The target is a bacterial putative Se/S carrier protein-like domain-containing protein: MAQGVILFPSIHFALRAEKLVKQKGILHKLIPVPRHLSSDCGVCLRVPWEKKEEVLGILGQGSVKVDGAHPLPDKS

The starting binder is an antibody Fv: VH: EVQLVQSGAEVKKPGSSVKVSCKASGGTIKNSNISWVRQAPGQGLEWMGGIITLLDSTNYAQKFQGRVTITADESTSTAYMELSSLRSEDTAVYYCARRGADPTGIISWGQGTLVTVSS VL: NFMLTQPHSVSESPGKTVTISCTRSSGSIGSYNVYWYQQRPGSAPTTVIYRNNERPSGVPDRFSGSIDSSSNSASLTISGLKTEDEADYYCQSRYNGGKLWVFGGGTKLTVL

In silico complex, binder last:
């Protein structure tokens, strides 16, 4: 299953995102930001990439600031 | 507002180690990014390393890899930086800097700890 | 990995405007947010600009930050200079997913 990450401007928004996504039963994990991406807080939310638009909708409704969304390579 | 209070000044001999503490007063180091930055007399700011407490993930500047250890104790809301094999050029003021879980993510700084390495 | 180059010193008269540059030696300045810190003598640094151009609460709006992709640099601009602005100023950027920090060499601002 292809994975992707959501980037945040701070840990505050990463934690809020995790809470909202957990409440919706979407598979997720807080991980370190991959070295090829950039984030001020160093923490991002990994989600199934097929759920990207659903997750972004949930976060938008929860007023969670997002700095971007990026797919991850399948192998790693 | 979270205040960062660091341990007091230290005088150390070459070859020894120093461990500087940084306590978050009025808050917690849980879900924080804590960095250690030093400043030698008359010099600029130099990043040494940091910890992402949420992930228990540490990162060190290459210059300090192998000599620096950064830890955090959430039960006492205290972060630590230990620098080993001290040399005279390690004489500096050592700062902790914290980015907490507040929405702005603004970095607050401790007052600094003078470490003097002399024989 | 990369350097951030600042002028060693700048000076300007009260009421005037000064701009302090911060040039990134490799990689794009726009890939990571730039922060600016003020350090008065004998004191710890304080943040005056975060995320390229945002001000913390309590920082006067005469402080502003900008990014110039063509020169691969960031700038701190202080208008309406006051004698209390006399300090050292450091830019800071990041790399490796934002986990590693790099400071500029610092700029001494004199207000005469």
């Amino acid at each position: 299953m292809a994975q992707g990450v959501i980037l945040f401007p701070s840990i505050h928004f990463a934690l809020r995102a995790e809470k909202l996504v957990k409440q919706k039963g979407i598979l997720h994990k807080l991980i370190p930001v991959p070295r090829h991406l950039s984030s001020d807080c160093g923490v991002c939310l990994r989600v199934p990439w097929e759920k990207k638009e659903e997750v972004l909708g949930i976060l938008g409704q929860g007023s969670v600031k997002v700095d971007g969304a990026h797919p991850l390579p399948d192998k790693s | 507002e979270v205040q960062l209070v660091q341990s007091g000044a230290e005088v150390k001999k070459p070859g020894s180690s120093v461990k500087v503490s940084c306590k978050a007063s009025g808050g917690t180091i849980k879900n924080s990014n804590i960095s250690w930055v030093r400043q030698a007399p008359g010099q600029g700011l130099e990043w040494m390393g940091g910890i992402i407490t949420l992930l228990d993930s540490t990162n060190y500047a290459q210059k300090f890899q192998g000599r620096v250890t950064i830890t955090a104790d959430e039960s006492t809301s205290t972060a630590y930086m230990e620098l080993s094999s001290l040399r005279s050029e390690d004489t500096a003021v050592y700062y902790c800097a914290r980015r907490g879980a507040d929405p702005t993510g603004i970095i607050s700084w401790g007052q600094g700890t003078l470490v003097t390495v002399s024989s | 990995n990369f350097m951030l180059t600042q002028p060693h010193s700048v000076s300007e008269s009260p009421g005037k405007t000064v701009t302090i540059s911060c040039t990134r030696s490799s990689g794009s300045i726009g890939s990571y947010n730039v922060y600016w810190y003020q350090q008065r003598p004998g004191s710890a640094p304080t943040t005056v600009i975060y995320r390229n151009n945002e001000r913390p609460s309590g920082v006067p709006d005469r402080f502003s930050g900008s990014i110039d992709s063509s020169s691969n640099s960031a700038s701190l601009t202080i208008s309406g200079l006051k004698t209390e602005d006399e300090a050292d100023y450091y830019c800071q950027s990041r790399y490796n997913g934002g986990k590693l920090w790099v400071f500029g060499g610092g700029t001494k601002l004199t207000v005469l």

The site spans a helix bearing His12, Phe13 and Leu15, a hydrophobic strand patch of Leu30, Ile31, Pro32 and Val43, and a loop from Val33 to Gly42 that includes Asp40. Binder residues carry H: for the heavy chain or L: for the light, target residues have no prefix, and numbering is sequential along each chain. All structures and binding effects here are computed predictions, not measurements.

The first mutant has histidine in place of H:Arg99, which lies against Asp40 and hydrogen-bonds to the backbones of Pro9 and Asp40. The thing to know about this mutation is that it leaves the predicted interaction about the same, so the starting design remains the incumbent. Histidine keeps the Asp40 contacts and touches Cys41, while the Pro9 bond and the H:Pro103 bond to Ser10 go. Arginine's reach seems unnecessary here.

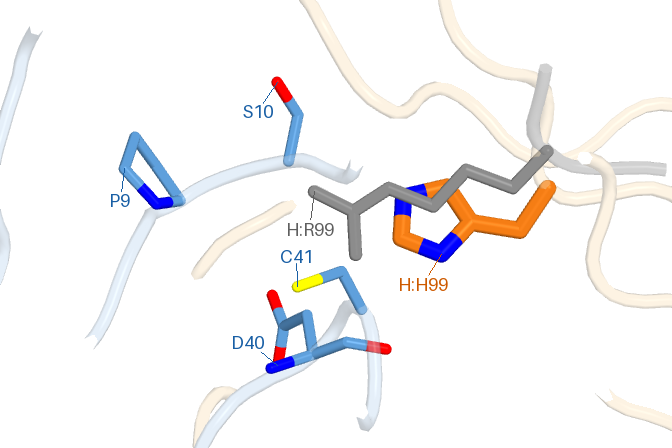
Histidine (orange) in place of H:Arg99 (gray), with target residues Pro9, Ser10, Asp40 and Cys41 in blue. Here and below, any dashes link polar atoms that lie close in one sampled model; the discussion ignores those that don't recur across predictions.

Next is glutamate in place of H:Pro103, which rests against His12 and Phe13 and bonds through its backbone to Ser10. This mutant's predicted engagement with the target remains steady, and the incumbent stays. Glutamate reproduces those contacts, though H:Arg99 loses its Pro9 bond. The rigid proline ring is apparently not required.

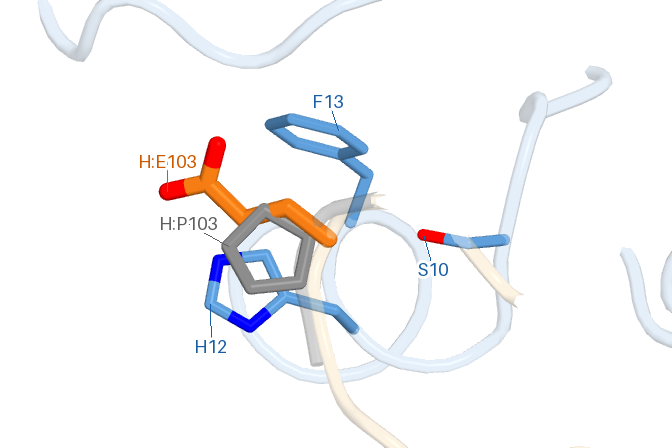
Glutamate in place of H:Pro103, beside target Ser10, His12 and Phe13.

Serine goes in place of H:Ala101, whose backbone hydrogen-bonds to His12. Swapping it in is expected to leave an equally good binder, and alanine stays. The bond persists and the hydroxyl finds no new partner, which may be why little changes.

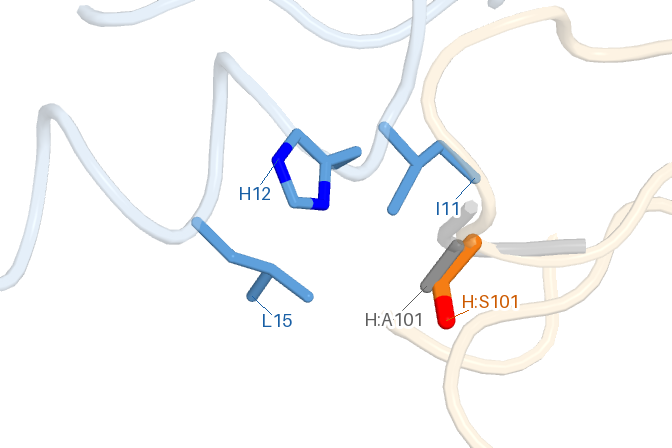
Serine in place of H:Ala101, near target Ile11, His12 and Leu15.

Methionine in place of H:Leu55 comes with asparagine in place of L:Arg51. The leucine covers the hydrophobic patch; the arginine touches Pro9 and forms salt bridges with Asp40 and Asp67. This pair is flagged as probably looser than the incumbent in the model, and is dropped. Methionine still covers the patch, but asparagine only grazes Asp40, and hydrogen bonds to Ser10, Val33 and Leu37 vanish elsewhere. Lost charge pairing is the likelier cause, though neither mutation is tested alone.

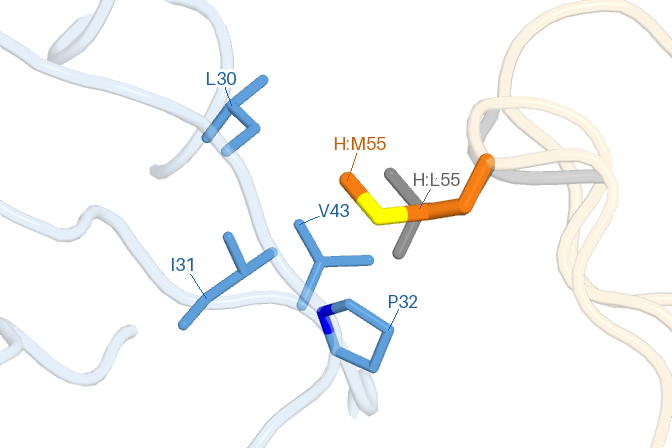
Methionine in place of H:Leu55, with target Leu30, Ile31, Pro32 and Val43.

Another mutant puts threonine in place of H:Leu55, on that same patch, and lysine in place of L:Ser31, whose backbone bonds to Ser38. Under these mutations, predicted affinity goes down, and neither is kept. Threonine no longer reaches Leu30, which H:Leu54 now touches. Lysine keeps the Ser38 bond, leans on that residue and bonds to the His36 backbone. A shorter, more polar side chain plausibly suits the patch less well, but the lysine may share the blame.

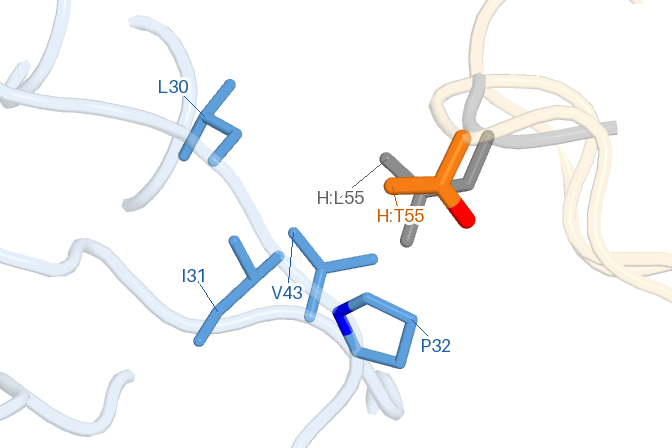
Threonine in place of H:Leu55, with target Leu30, Ile31, Pro32 and Val43.

Glutamine goes in place of H:Asp102, which only brushes Ser10 and His12. The thing to know is that it leaves the modelled interaction essentially alone, so the incumbent stands. Glutamine is just as peripheral, suggesting that the charge here matters little.

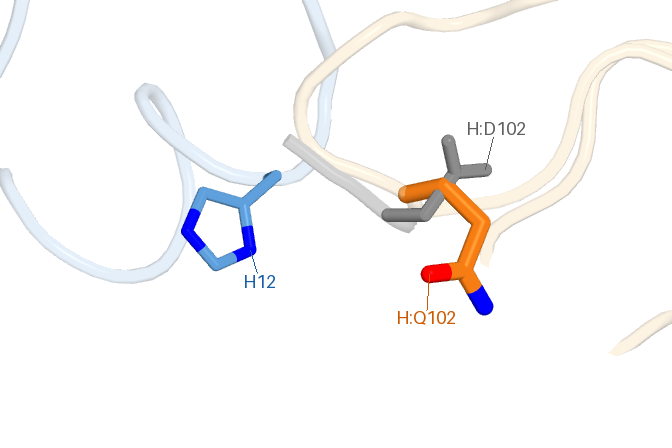
Glutamine in place of H:Asp102, near target His12.

Next is isoleucine in place of H:Asn33, which hydrogen-bonds to the Cys41 backbone. Computed engagement likely remains steady, and asparagine stays. Isoleucine hardly meets Cys41, L:Arg94 eases off Asp40 and L:Gly97 loses its Arg35 bond, while H:Ile52 gains contact with Val43. Either the lost contacts are worth little or the hydrophobic gain offsets them.

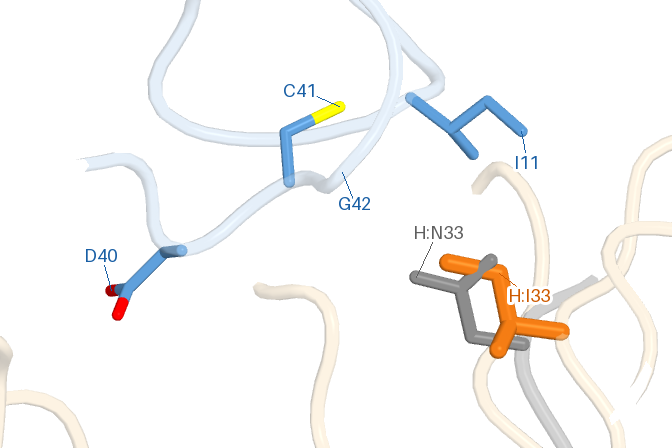
Isoleucine in place of H:Asn33, with target Ile11, Asp40, Cys41 and Gly42.

Isoleucine in place of H:Gly100 is paired with leucine in place of L:Gly97. The former glycine has no lasting target contact; the latter bonds backbone to backbone with Arg35 and Leu37. Swapping in both is predicted to leave a far weaker binder, and they are dropped. No reliable bound arrangement emerges, so contacts cannot explain the result. Glycine fits tight spaces and unusual backbone angles, and either loop might depend on that.

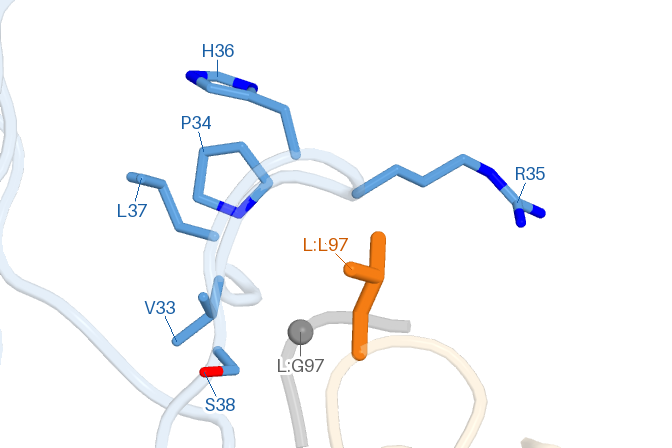
Leucine in place of L:Gly97, with the target loop from Val33 to Ser38.

Tyrosine in place of L:Asn33 comes with lysine in place of L:Asn96. L:Asn33 touches and hydrogen-bonds to Asp40, and L:Asn96 lies against Arg35. The prediction flags this mutant as probably looser than the incumbent, which stays. Tyrosine still touches Asp40 but bonds through its backbone, and Asp40 loses its salt bridge to L:Arg51. The new lysine scarcely reaches Arg35, while L:Lys99 comes near that like charge. Poorer pairing at Asp40 and repulsion at Arg35 could both contribute.

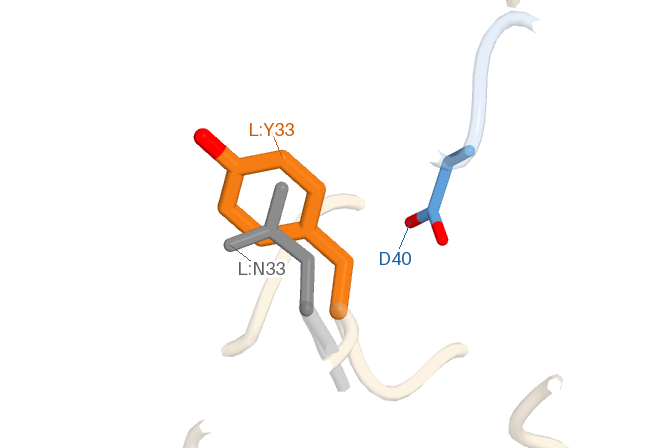
Tyrosine in place of L:Asn33, beside target Asp40.

Isoleucine goes in place of H:Pro103, the partner of Ser10, His12 and Phe13. Under this mutation, predicted affinity holds steady, and proline stays. Isoleucine keeps contact with both rings but loses the Ser10 bond, while H:Leu54 picks up Leu30. Proline, glutamate and isoleucine all offer aliphatic carbons to the rings, which may be all this position needs.

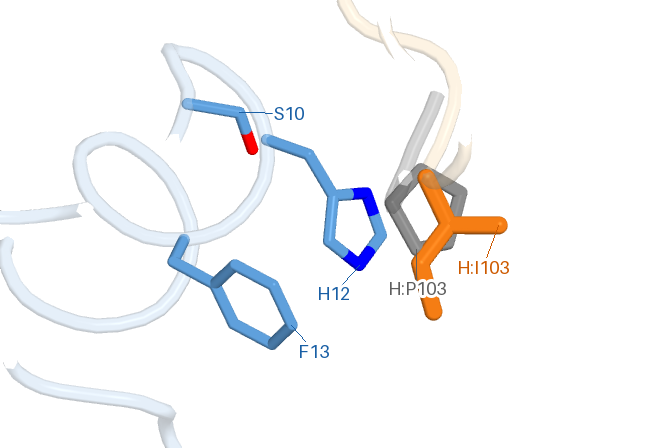
Isoleucine in place of H:Pro103, beside target Ser10, His12 and Phe13.

Histidine in place of L:Ser31 and tyrosine in place of L:Gly97 alter residues whose backbones bond to the target loop, the serine at Ser38 and the glycine at Arg35 and Leu37. The thing to know about this pair is that it weakens the predicted interaction, so it is dropped. Those bonds disappear, as does the one from L:Lys99 to Val33. Histidine skims Ser38, and tyrosine rests on Arg35 and His36. Added bulk may hold the backbones apart.

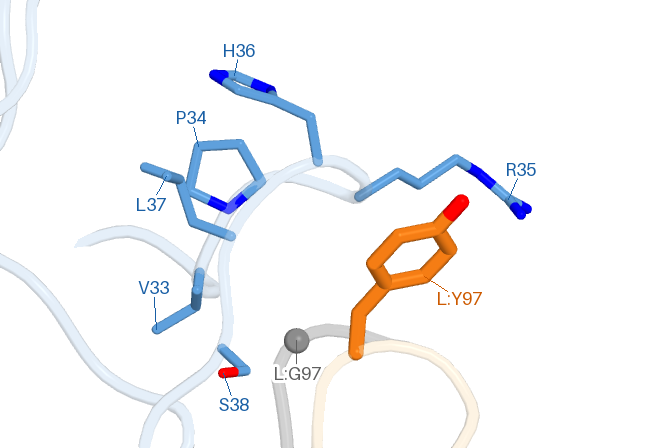
Tyrosine in place of L:Gly97, with the target loop from Val33 to Ser38.

Next is tyrosine in place of H:Ser57, which has no consistent target contact. This mutant's modelled engagement likely intensifies, and it becomes the incumbent. Tyrosine settles against Pro32, while H:Ala101 loses its His12 bond. Aromatic rings pair well with proline, so wider coverage of the hydrophobic patch is a plausible reason.

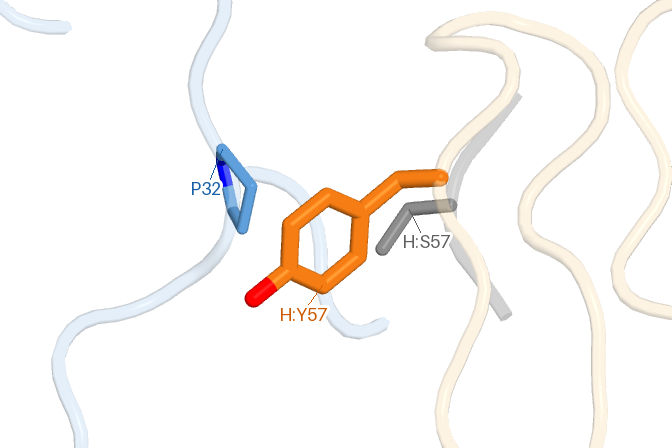
Tyrosine in place of H:Ser57, beside target Pro32.

On that background, aspartate goes in place of H:Ala101, now only brushing Ile11 and His12, and serine in place of L:Tyr32, which touches Ser38 and bonds to the Leu37 backbone. Swapping in both is expected to give a stronger binder, and both carry forward. Aspartate restores the backbone bond to His12, while serine gives up the Leu37 bond and only grazes Ser38. A negative charge may suit the start of the target helix, but the mutations' shares cannot be separated.

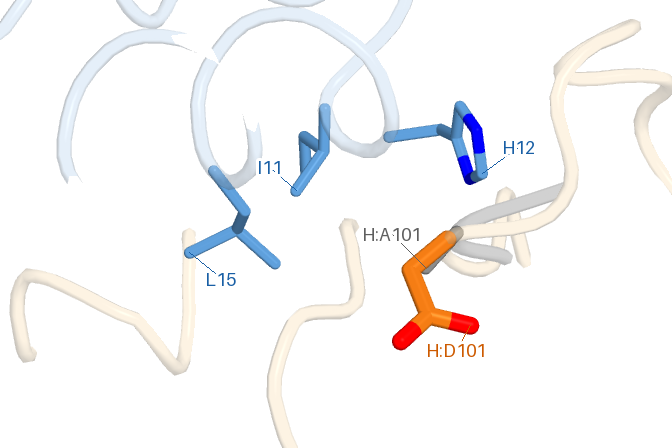
Aspartate in place of H:Ala101, near target Ile11, His12 and Leu15.

Glutamine in place of H:Asp102, still at the fringe of Ser10 and His12, now comes with histidine in place of L:Gly97, the backbone partner of Arg35 and Leu37. The model flags the pair as probably looser than the incumbent, and neither is kept. Histidine touches Arg35 and bonds to the Arg35 and His36 backbones, but the backbone-to-backbone pairing goes, along with the L:Ser31 bond to Ser38 and the L:Asn96 contact with Arg35. Glutamine alone is neutral on the starting design, so suspicion falls on the histidine.

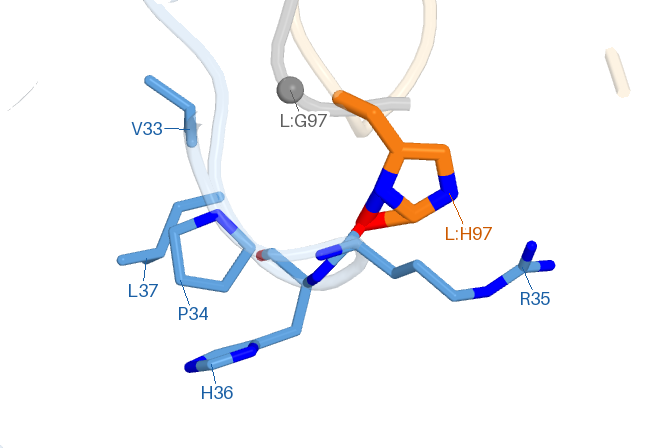
Histidine in place of L:Gly97, with the target loop from Val33 to Leu37.

Valine in place of H:Tyr57, which rests on Pro32, is paired with serine in place of L:Arg94, which hydrogen-bonds to the Asp40 backbone. Under these mutations, predicted affinity goes up, and both are kept. Valine hardly reaches Pro32, and serine makes no lasting contact. H:Leu54 takes over Val43 from H:Ile52 and H:Asp101 meets Ile11, while bonds to Pro9 and Arg35 lapse. The binder may sit a little differently, but the contacts do not clearly explain the gain.

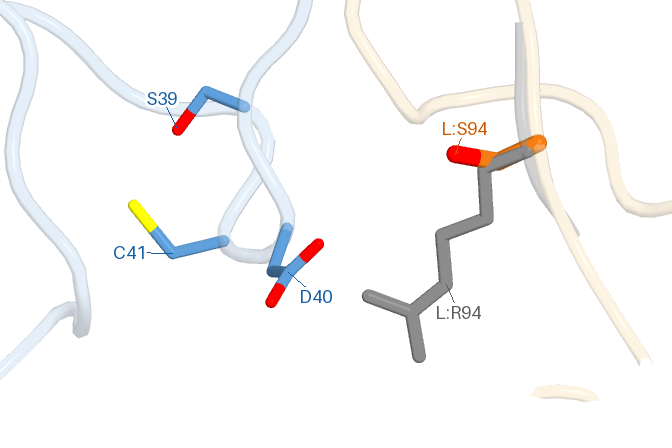
Serine in place of L:Arg94, near target Ser39, Asp40 and Cys41.

The top-ranked design differs from the start by H:Val57, H:Asp101, L:Ser32 and L:Ser94. Its interface is confidently modelled, and it is predicted to bind far better than the start.

Its sequence is: VH: EVQLVQSGAEVKKPGSSVKVSCKASGGTIKNSNISWVRQAPGQGLEWMGGIITLLDVTNYAQKFQGRVTITADESTSTAYMELSSLRSEDTAVYYCARRGDDPTGIISWGQGTLVTVSS VL: NFMLTQPHSVSESPGKTVTISCTRSSGSIGSSNVYWYQQRPGSAPTTVIYRNNERPSGVPDRFSGSIDSSSNSASLTISGLKTEDEADYYCQSSYNGGKLWVFGGGTKLTVL

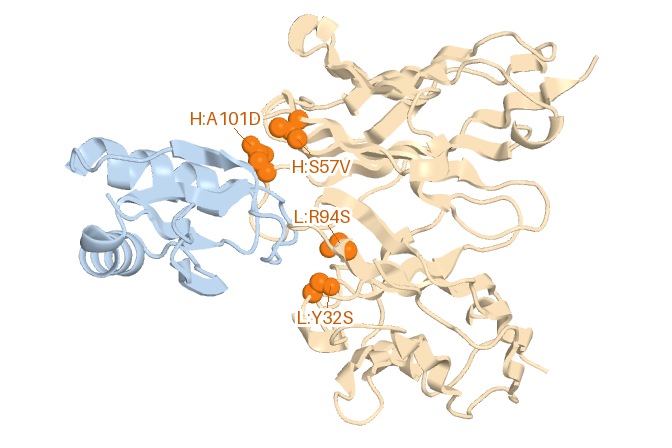
The whole final complex, with the target pale blue, the binder pale orange and side chains that differ from the start as orange spheres.

Against this target, the predictions favor polar partners around Asp40: hydrogen-bonding side chains at L:Asn33 and L:Tyr35, a positive charge at L:Arg51 that also reaches Asp67, and arginine or histidine at H:99. They favor hydrophobic side chains at H:Leu54 and H:Leu55 over Leu15 and the strand patch. Along the helix, H:103 can cover His12 and Phe13 with proline, glutamate or isoleucine, and glycine is preferred at L:97, backbone to backbone with the target loop.

At H:57, tyrosine outranks serine on its own. Valine there is favored together with serine at L:94, as is aspartate at H:101 together with serine at L:32, and these are supported only as pairs. The changes to avoid, also inferred from paired mutations, are bulk at L:97 and possibly H:100, a short polar residue at H:55, loss of the salt bridges or the L:Asn33 side-chain bond to Asp40, and added positive charge near Arg35.